The target is a DUF211 domain-containing protein.

Target sequence: MARGIRLLVLDVLKPHQPMVTDLALGLSELEGVDGVNITLVEIDKETENVKITIMGDNLDYEEIVRTIEEFGGVVHSIDMVAAGKRIIEEEETPQDKLEEY

Starting nanobody, numbered sequentially along the chain: EVQLQASGGGLVQAGGSLRLSCAASRSISSFLLMGWYRQAPGKQRELVASITPRGTTYYPDSVKGRFAISRDNAENTVYLQMNSLKPEDTAVYYCNTVTYDKETFWGQGTQVTVSS

Co-folded model of the target and the binder:
Amino acid sequence: MARGIRLLVLDVLKPHQPMVTDLALGLSELEGVDGVNITLVEIDKETENVKITIMGDNLDYEEIVRTIEEFGGVVHSIDMVAAGKRIIEEEETPQDKLEEY
Amino acid sequence: EVQLQASGGGLVQAGGSLRLSCAASRSISSFLLMGWYRQAPGKQRELVASITPRGTTYYPDSVKGRFAISRDNAENTVYLQMNSLKPEDTAVYYCNTVTYDKETFWGQGTQVTVSS
Repeated sequence: MARGIRLLVLDVLKPHQPMVTDLALGLSELEGVDGVNITLVEIDKETENVKITIMGDNLDYEEIVRTIEEFGGVVHSIDMVAAGKRIIEEEETPQDKLEEY
Repeated sequence: EVQLQASGGGLVQAGGSLRLSCAASRSISSFLLMGWYRQAPGKQRELVASITPRGTTYYPDSVKGRFAISRDNAENTVYLQMNSLKPEDTAVYYCNTVTYDKETFWGQGTQVTVSS
């Protein structure tokens, strides 16, 4: 039975080391986590900005943040969160078309 | 604009300790990430410690257990305690910060020299 937080999309800043592969594996081992995607968004001389997408069941946000920090990263912002029995995807609405205009 | 002033470097014998300080021109609680880097002659600059606003620290294996980063919000200062120093720790040490606007600022370097 799907419960709690099931999807998190995080904007994360990290030093180049440890590598995103180590971080992805570390996050994937957390309880409730079904999968992890880390996408490089921007790379600077000393740091990189990544988008981390985590899917699962009853995700523990504080544990995820703590794990990211243990790998040298820091969460800048939560870009998306989905919770509950049904994941509701972002869809274009009539208001979105009016704001685009 | 953030100004960072690093100090506390010097000459020390192997096995000794030094404490570096990095004073910031504004509240350090407003920074996204603060860290210490070092650069030895002919080498690339490398991270040796970082600290988050929550107080979580990170160290590469080369210094883990010997270096400790800490922060003092009242003093607007970040510290690097360096213990059990080795000649290979000889470098210019720089502090930096990344703001919530993702801008990076660097302090002036402070020389650390570890003699055998």

All structures and binding outcomes here are computed predictions, and none has been tested by experiment.

The first trial combines L32→I in CDR1 with V98→F in CDR3. The binder's L32 rests against target strand residues L13, V74 and H76, and V98 also touches L13. Predicted affinity is far lower, and the variant has no reliable docked position. A differently branched side chain and a bulky ring may fit poorly around target L13, though either could be responsible.

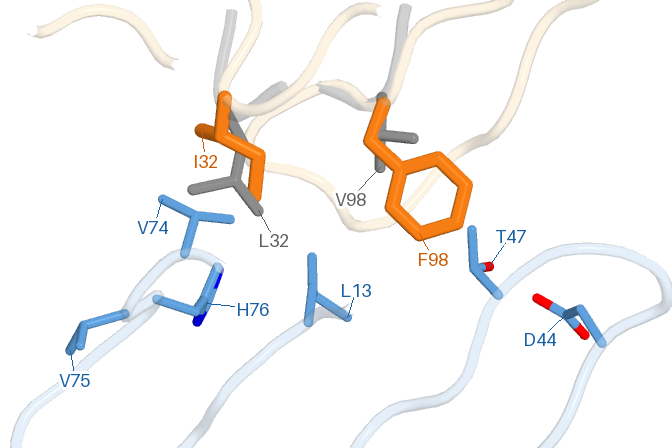
L32→I and V98→F near target L13, V74 and H76, with old side chains gray, new ones orange and target residues blue. Throughout, dashed lines are the polar contacts of just the one model drawn; the description keeps to bonds found in a majority of the models.

Trial 2 makes the single substitution L33→V, at a CDR1 residue that contacts target L13 and V74. The variant is predicted to bind more weakly than the starting design, and its placement is uncertain. Valine is one carbon shorter and probably reaches this hydrophobic patch less well.

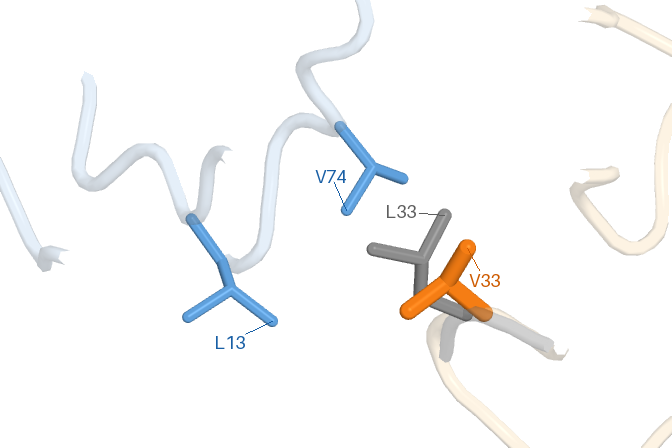
L33→V overlaid on the earlier pose, beside target L13 and V74.

Trial 3 changes CDR2 with T52→A and R54→Y. T52 lies against target E69 and V74. R54 forms salt bridges with E62 and E69 on a target helix and touches V65, while sitting near the like-charged R66. This pair comes out far behind in the prediction, with no dependable binding geometry. Tyrosine cannot form the salt bridges and alanine offers less surface, so both may contribute.

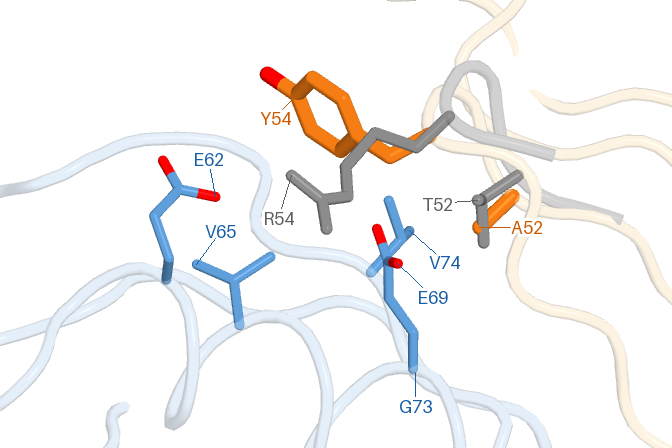
T52→A and R54→Y overlaid on the earlier pose, near target E62, V65, E69 and V74.

In trial 4, R54→K alters the same salt-bridging residue, and Y58→M replaces a CDR2 ring that lies on target P18, F71 and G72. Predicted affinity is lower, and the complex is poorly defined. Lysine keeps the charge but may span two glutamates less well than arginine, while methionine lacks a flat aromatic face.

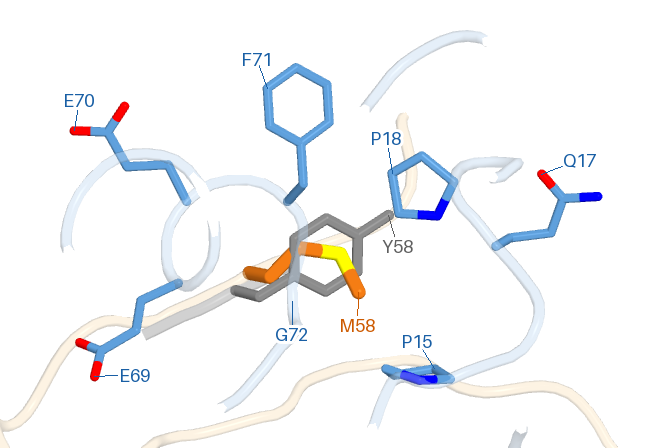
Y58→M near target P18, F71 and G72.

Trial 5 pairs L32→Y, at the contact with target L13, V74 and H76, with S50→G, at a CDR2 residue that only grazes target G72. The variant falls behind in the prediction and lacks a clear docking arrangement. Tyrosine may be too large for the leucine's place, or glycine may loosen CDR2.

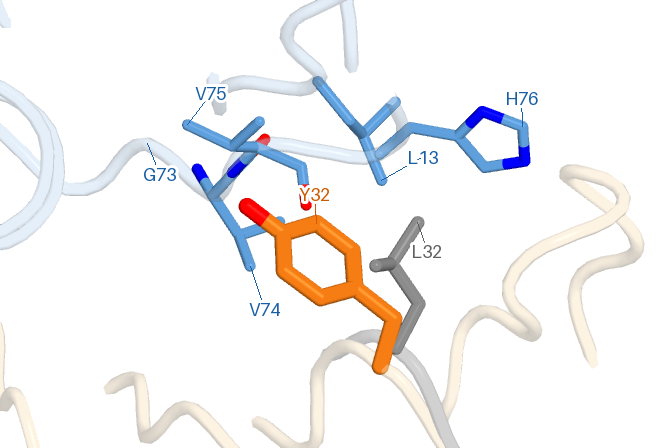
L32→Y overlaid on the earlier pose, near target L13, V74 and H76.

Trial 6 introduces P53→R in CDR2 and K102→M in CDR3. P53 just brushes target V74, whereas K102 forms a salt bridge with target D11, hydrogen-bonds to N49 and lies against H76. Binding is predicted to be much weaker, and no trustworthy pose emerges. Methionine cannot replace the lysine's polar contacts, and losing the rigid proline may reshape CDR2.

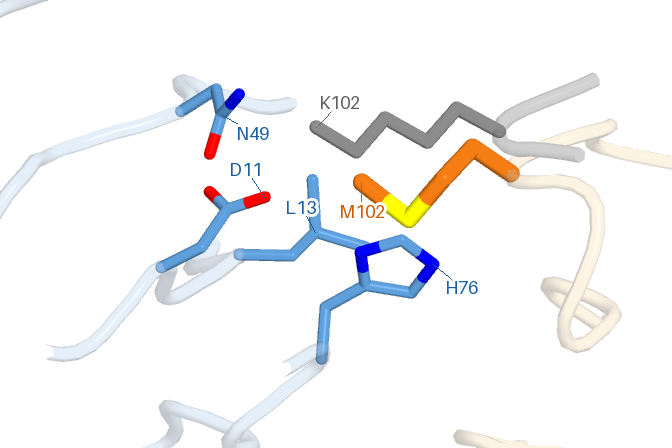
K102→M among target D11, L13, N49 and H76.

Trial 7 makes T52→N and T56→S in CDR2. T52 touches target E69 and V74, and T56 both touches and hydrogen-bonds to E69. The variant comes out ahead in the prediction and becomes the running best. N52 adds a hydrogen bond to E69 and stays against V74, while S56 keeps the threonine's contacts. The binder's R54 now also packs against target E69, and its Y58 reaches E70. An extra donor to the glutamate plausibly helps, although the two substitutions are not tested separately.

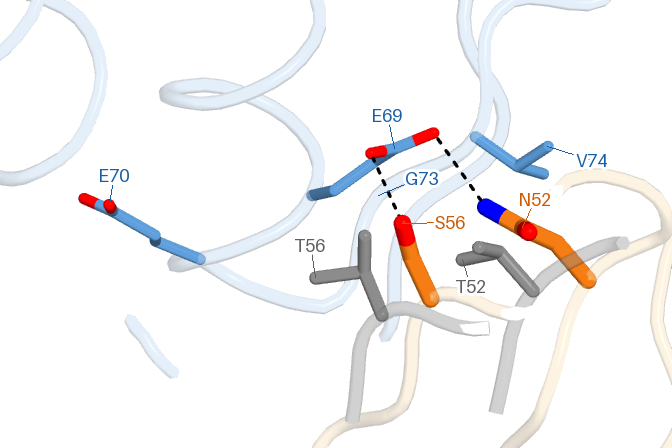
T52→N and T56→S near target E69, E70 and V74.

Trial 8 applies L32→K and Y100→I to this design. L32 covers target L13, V74 and H76, and Y100 in CDR3 hydrogen-bonds to H76 through the backbone. Predicted affinity is far lower, with the binder's position unresolved. Lysine would bring a charge onto a largely nonpolar patch. Isoleucine could in principle keep the backbone bond, but may change the loop's shape.

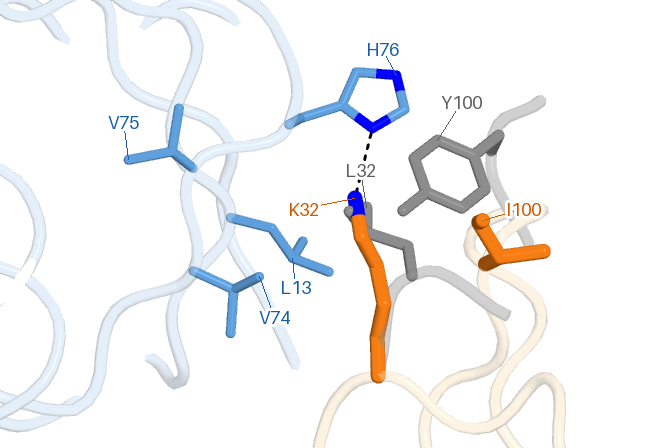
L32→K and Y100→I near target L13, V74 and H76.

In trial 9, L33→P and N52→G replace two residues that touch target V74, with N52 also bonding to E69. The prediction puts this variant far behind the running best and gives it no reliable placement. Glycine has no side chain to offer E69, and proline may distort the backbone at the end of CDR1.

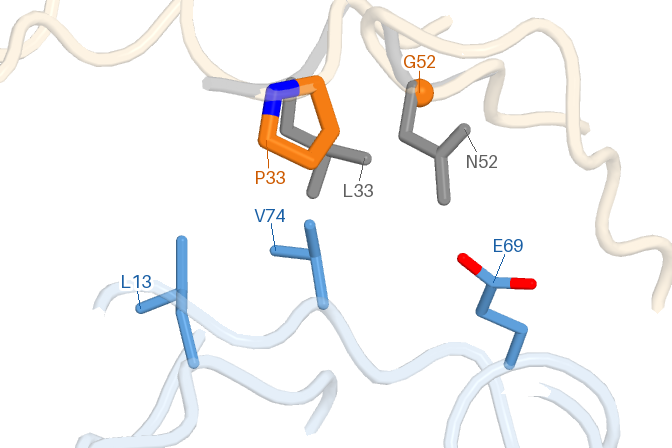
L33→P and N52→G overlaid on the earlier pose, near target L13, E69 and V74.

Trial 10 combines S56→N with Y100→R. S56 hydrogen-bonds to target E69, and Y100 makes the backbone bond to target H76. The variant is predicted to bind much more weakly, and its docking is uncertain. Asparagine can still donate a hydrogen bond and arginine keeps the same backbone, so the known contacts do not explain the loss.

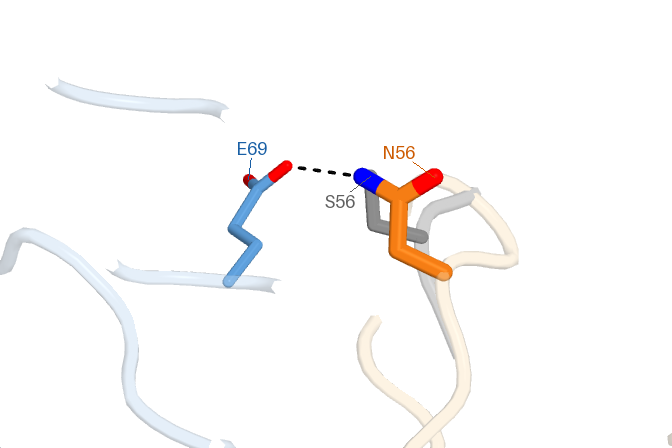
S56→N beside target E69.

Trial 11 makes N52→T, restoring the original residue at the contact with target E69 and V74, together with P53→S, where the proline now has no consistent contact. Predicted affinity is lower. T52 touches V74 but makes no bond to E69, and S53 only skims V74. The binder's Y58 also loses target E70, and its V98 loses L13. This fits a useful role for the asparagine, though a more flexible loop could also be the cause.

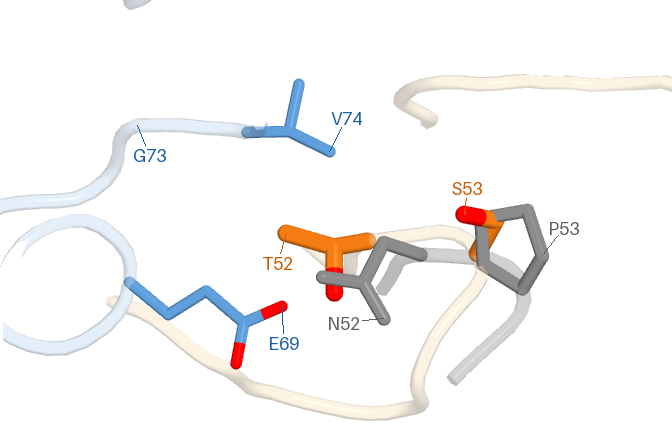
N52→T and P53→S near target E69, G73 and V74.

Trial 12 tests L33→Y, at the contact with target V74, alongside K102→N, at the contact with target D11, N49 and H76. It comes out far behind in the prediction, without a well-defined complex. Tyrosine may crowd V74, and asparagine may be too short to reach the lysine's partners.

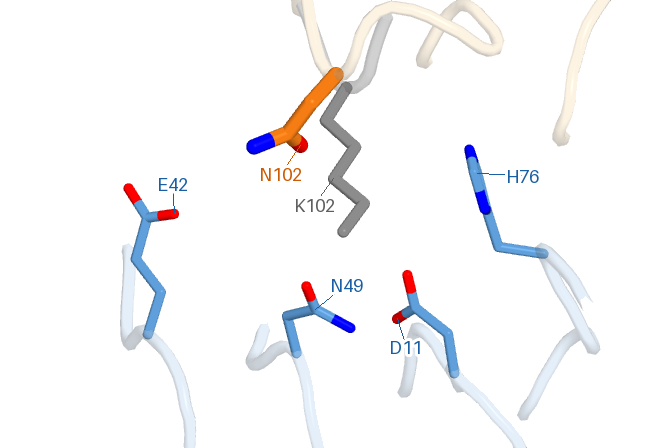
K102→N overlaid on the earlier pose, near target D11, N49 and H76.

Trial 13 makes Y58→L alone, replacing the ring that now touches target P18, E70, F71 and G72. Predicted affinity is much lower. L58 keeps P18 and G72 and picks up P15, and the binder's L33 regains target L13, but the position 58 contacts with E70 and F71 disappear. Hydrophobicity alone seems insufficient here, and a broad ring probably does better at spanning from P18 to the end of the helix.

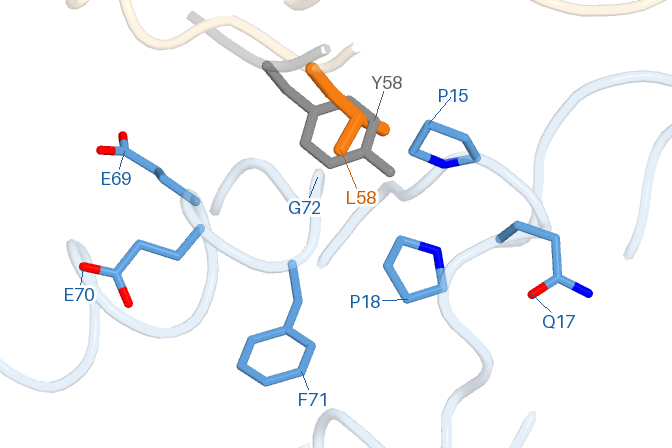
Y58→L near target P15, P18, E70, F71 and G72.

Trial 14 introduces G55→D at a CDR2 position with no persistent target contact. Predicted affinity is essentially unchanged, and the running best is retained. D55 also stays clear of the target, which probably explains why its negative charge is tolerated in a loop that binds glutamates.

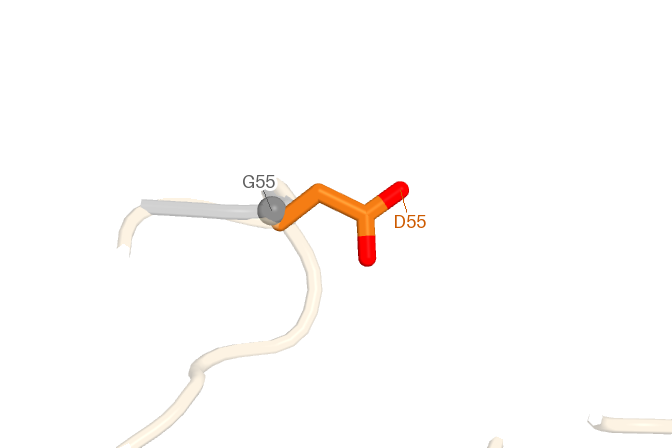
G55→D, with no target residue close enough to be drawn.

Trial 15 pairs L33→M with Y58→F. L33 contacts target V74, and Y58 lies across target P18, E70, F71 and G72. The variant is predicted to bind more tightly and becomes the running best. Both new residues touch the same partners as before, so the contacts do not explain the gain or assign it to either substitution. Methionine may settle better against V74, and the tyrosine hydroxyl at 58 appears dispensable when the ring remains.

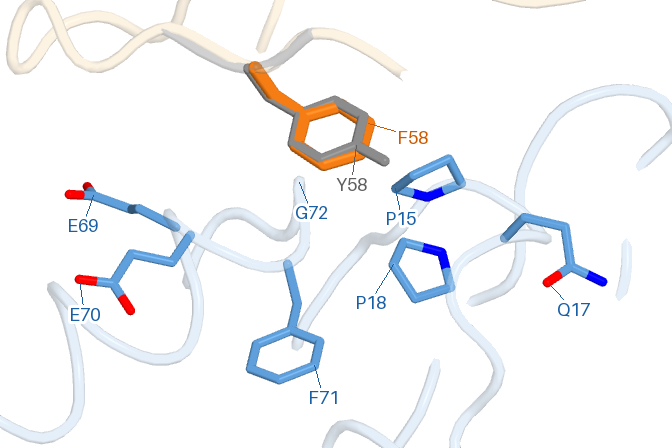
Y58→F near target P18, E70, F71 and G72.

Trial 16 makes K102→Y alone, replacing the lysine that forms a salt bridge with target D11, hydrogen-bonds to N49 and touches H76. Predicted affinity is higher, and the substitution is carried forward. Y102 hydrogen-bonds to D11 and packs against D11, L13, N49 and H76. Wider coverage of these strands, with a polar link to D11 preserved, apparently outweighs the lost salt bridge and the lost bond to N49.

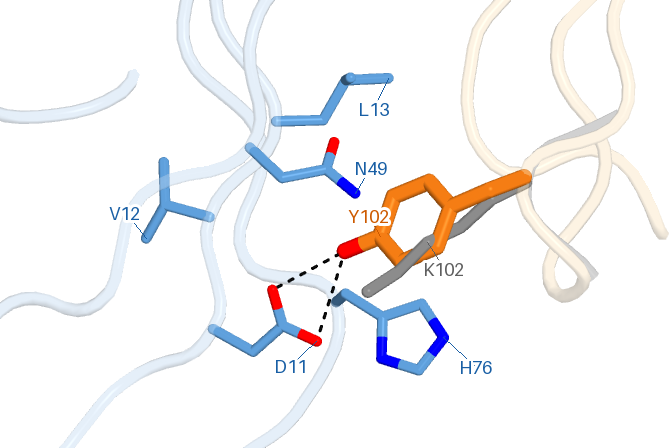
K102→Y among target D11, L13, N49 and H76.

Trial 17 combines R54→Q with Y102→H. R54 bridges target E62 and E69 and lies against V65, while Y102 bonds to target D11 and covers L13, N49 and H76. The variant comes out far behind in the prediction, and its binding position cannot be established. Glutamine removes the charge facing the two glutamates, and the smaller histidine may cover less of the strands. Their separate effects are unknown.

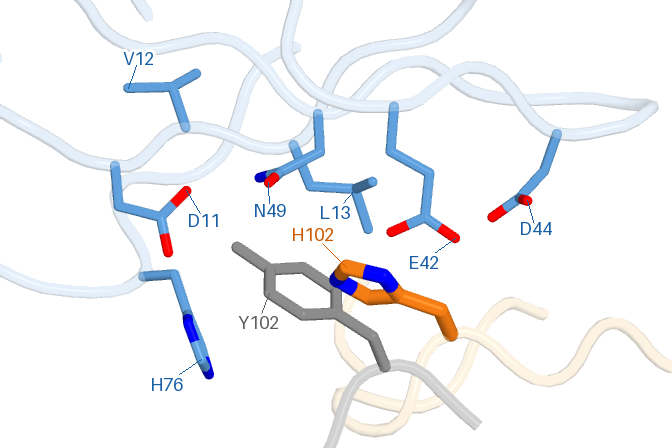
Y102→H near target D11, L13, N49 and H76.

The best design overall is that of trial 16, which carries L33→M, T52→N, T56→S, Y58→F and K102→Y. Its interface is modelled with confidence, and its predicted affinity is far higher than that of the starting design.

Final sequence: EVQLQASGGGLVQAGGSLRLSCAASRSISSFLMMGWYRQAPGKQRELVASINPRGSTFYPDSVKGRFAISRDNAENTVYLQMNSLKPEDTAVYYCNTVTYDYETFWGQGTQVTVSS

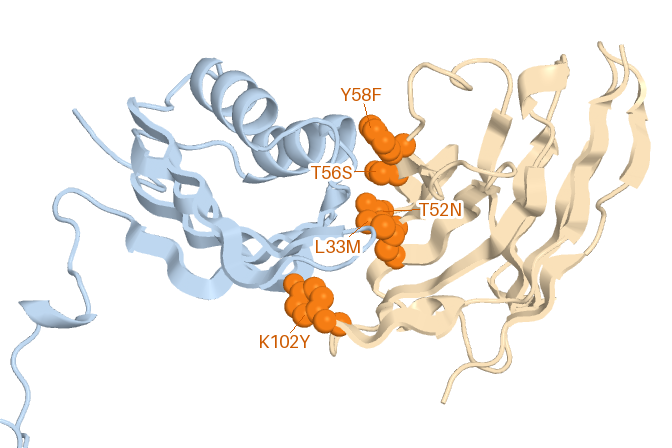
The final complex, with the target pale blue, the binder pale orange and side chains that differ from the start as orange spheres.

On the target's strands, the predictions favor hydrophobic cover for L13 and V74, supplied by the binder's L32, M33 and V98. Beside these, they favor a tyrosine at 102 that both bonds to target D11 and packs broadly, while Y100 holds H76 through the backbone. On the helix, they favor arginine at 54 to bridge E62 and E69, hydrogen-bond donors at 52 and 56 for E69, and an aromatic ring at 58 across P18, E70, F71 and G72. Framework residues Y37 and W106 against target E46, and L47 against P15, complete the interface but remain untested. Binder position 55 tolerates aspartate.

The clearest substitutions to avoid are valine at 33 and leucine at 58, each of which lowers predicted affinity on its own. Every variant that replaces L32, P53, R54, V98 or Y100 also falls behind, but always with a second substitution present, so the predictions support keeping those residues less directly.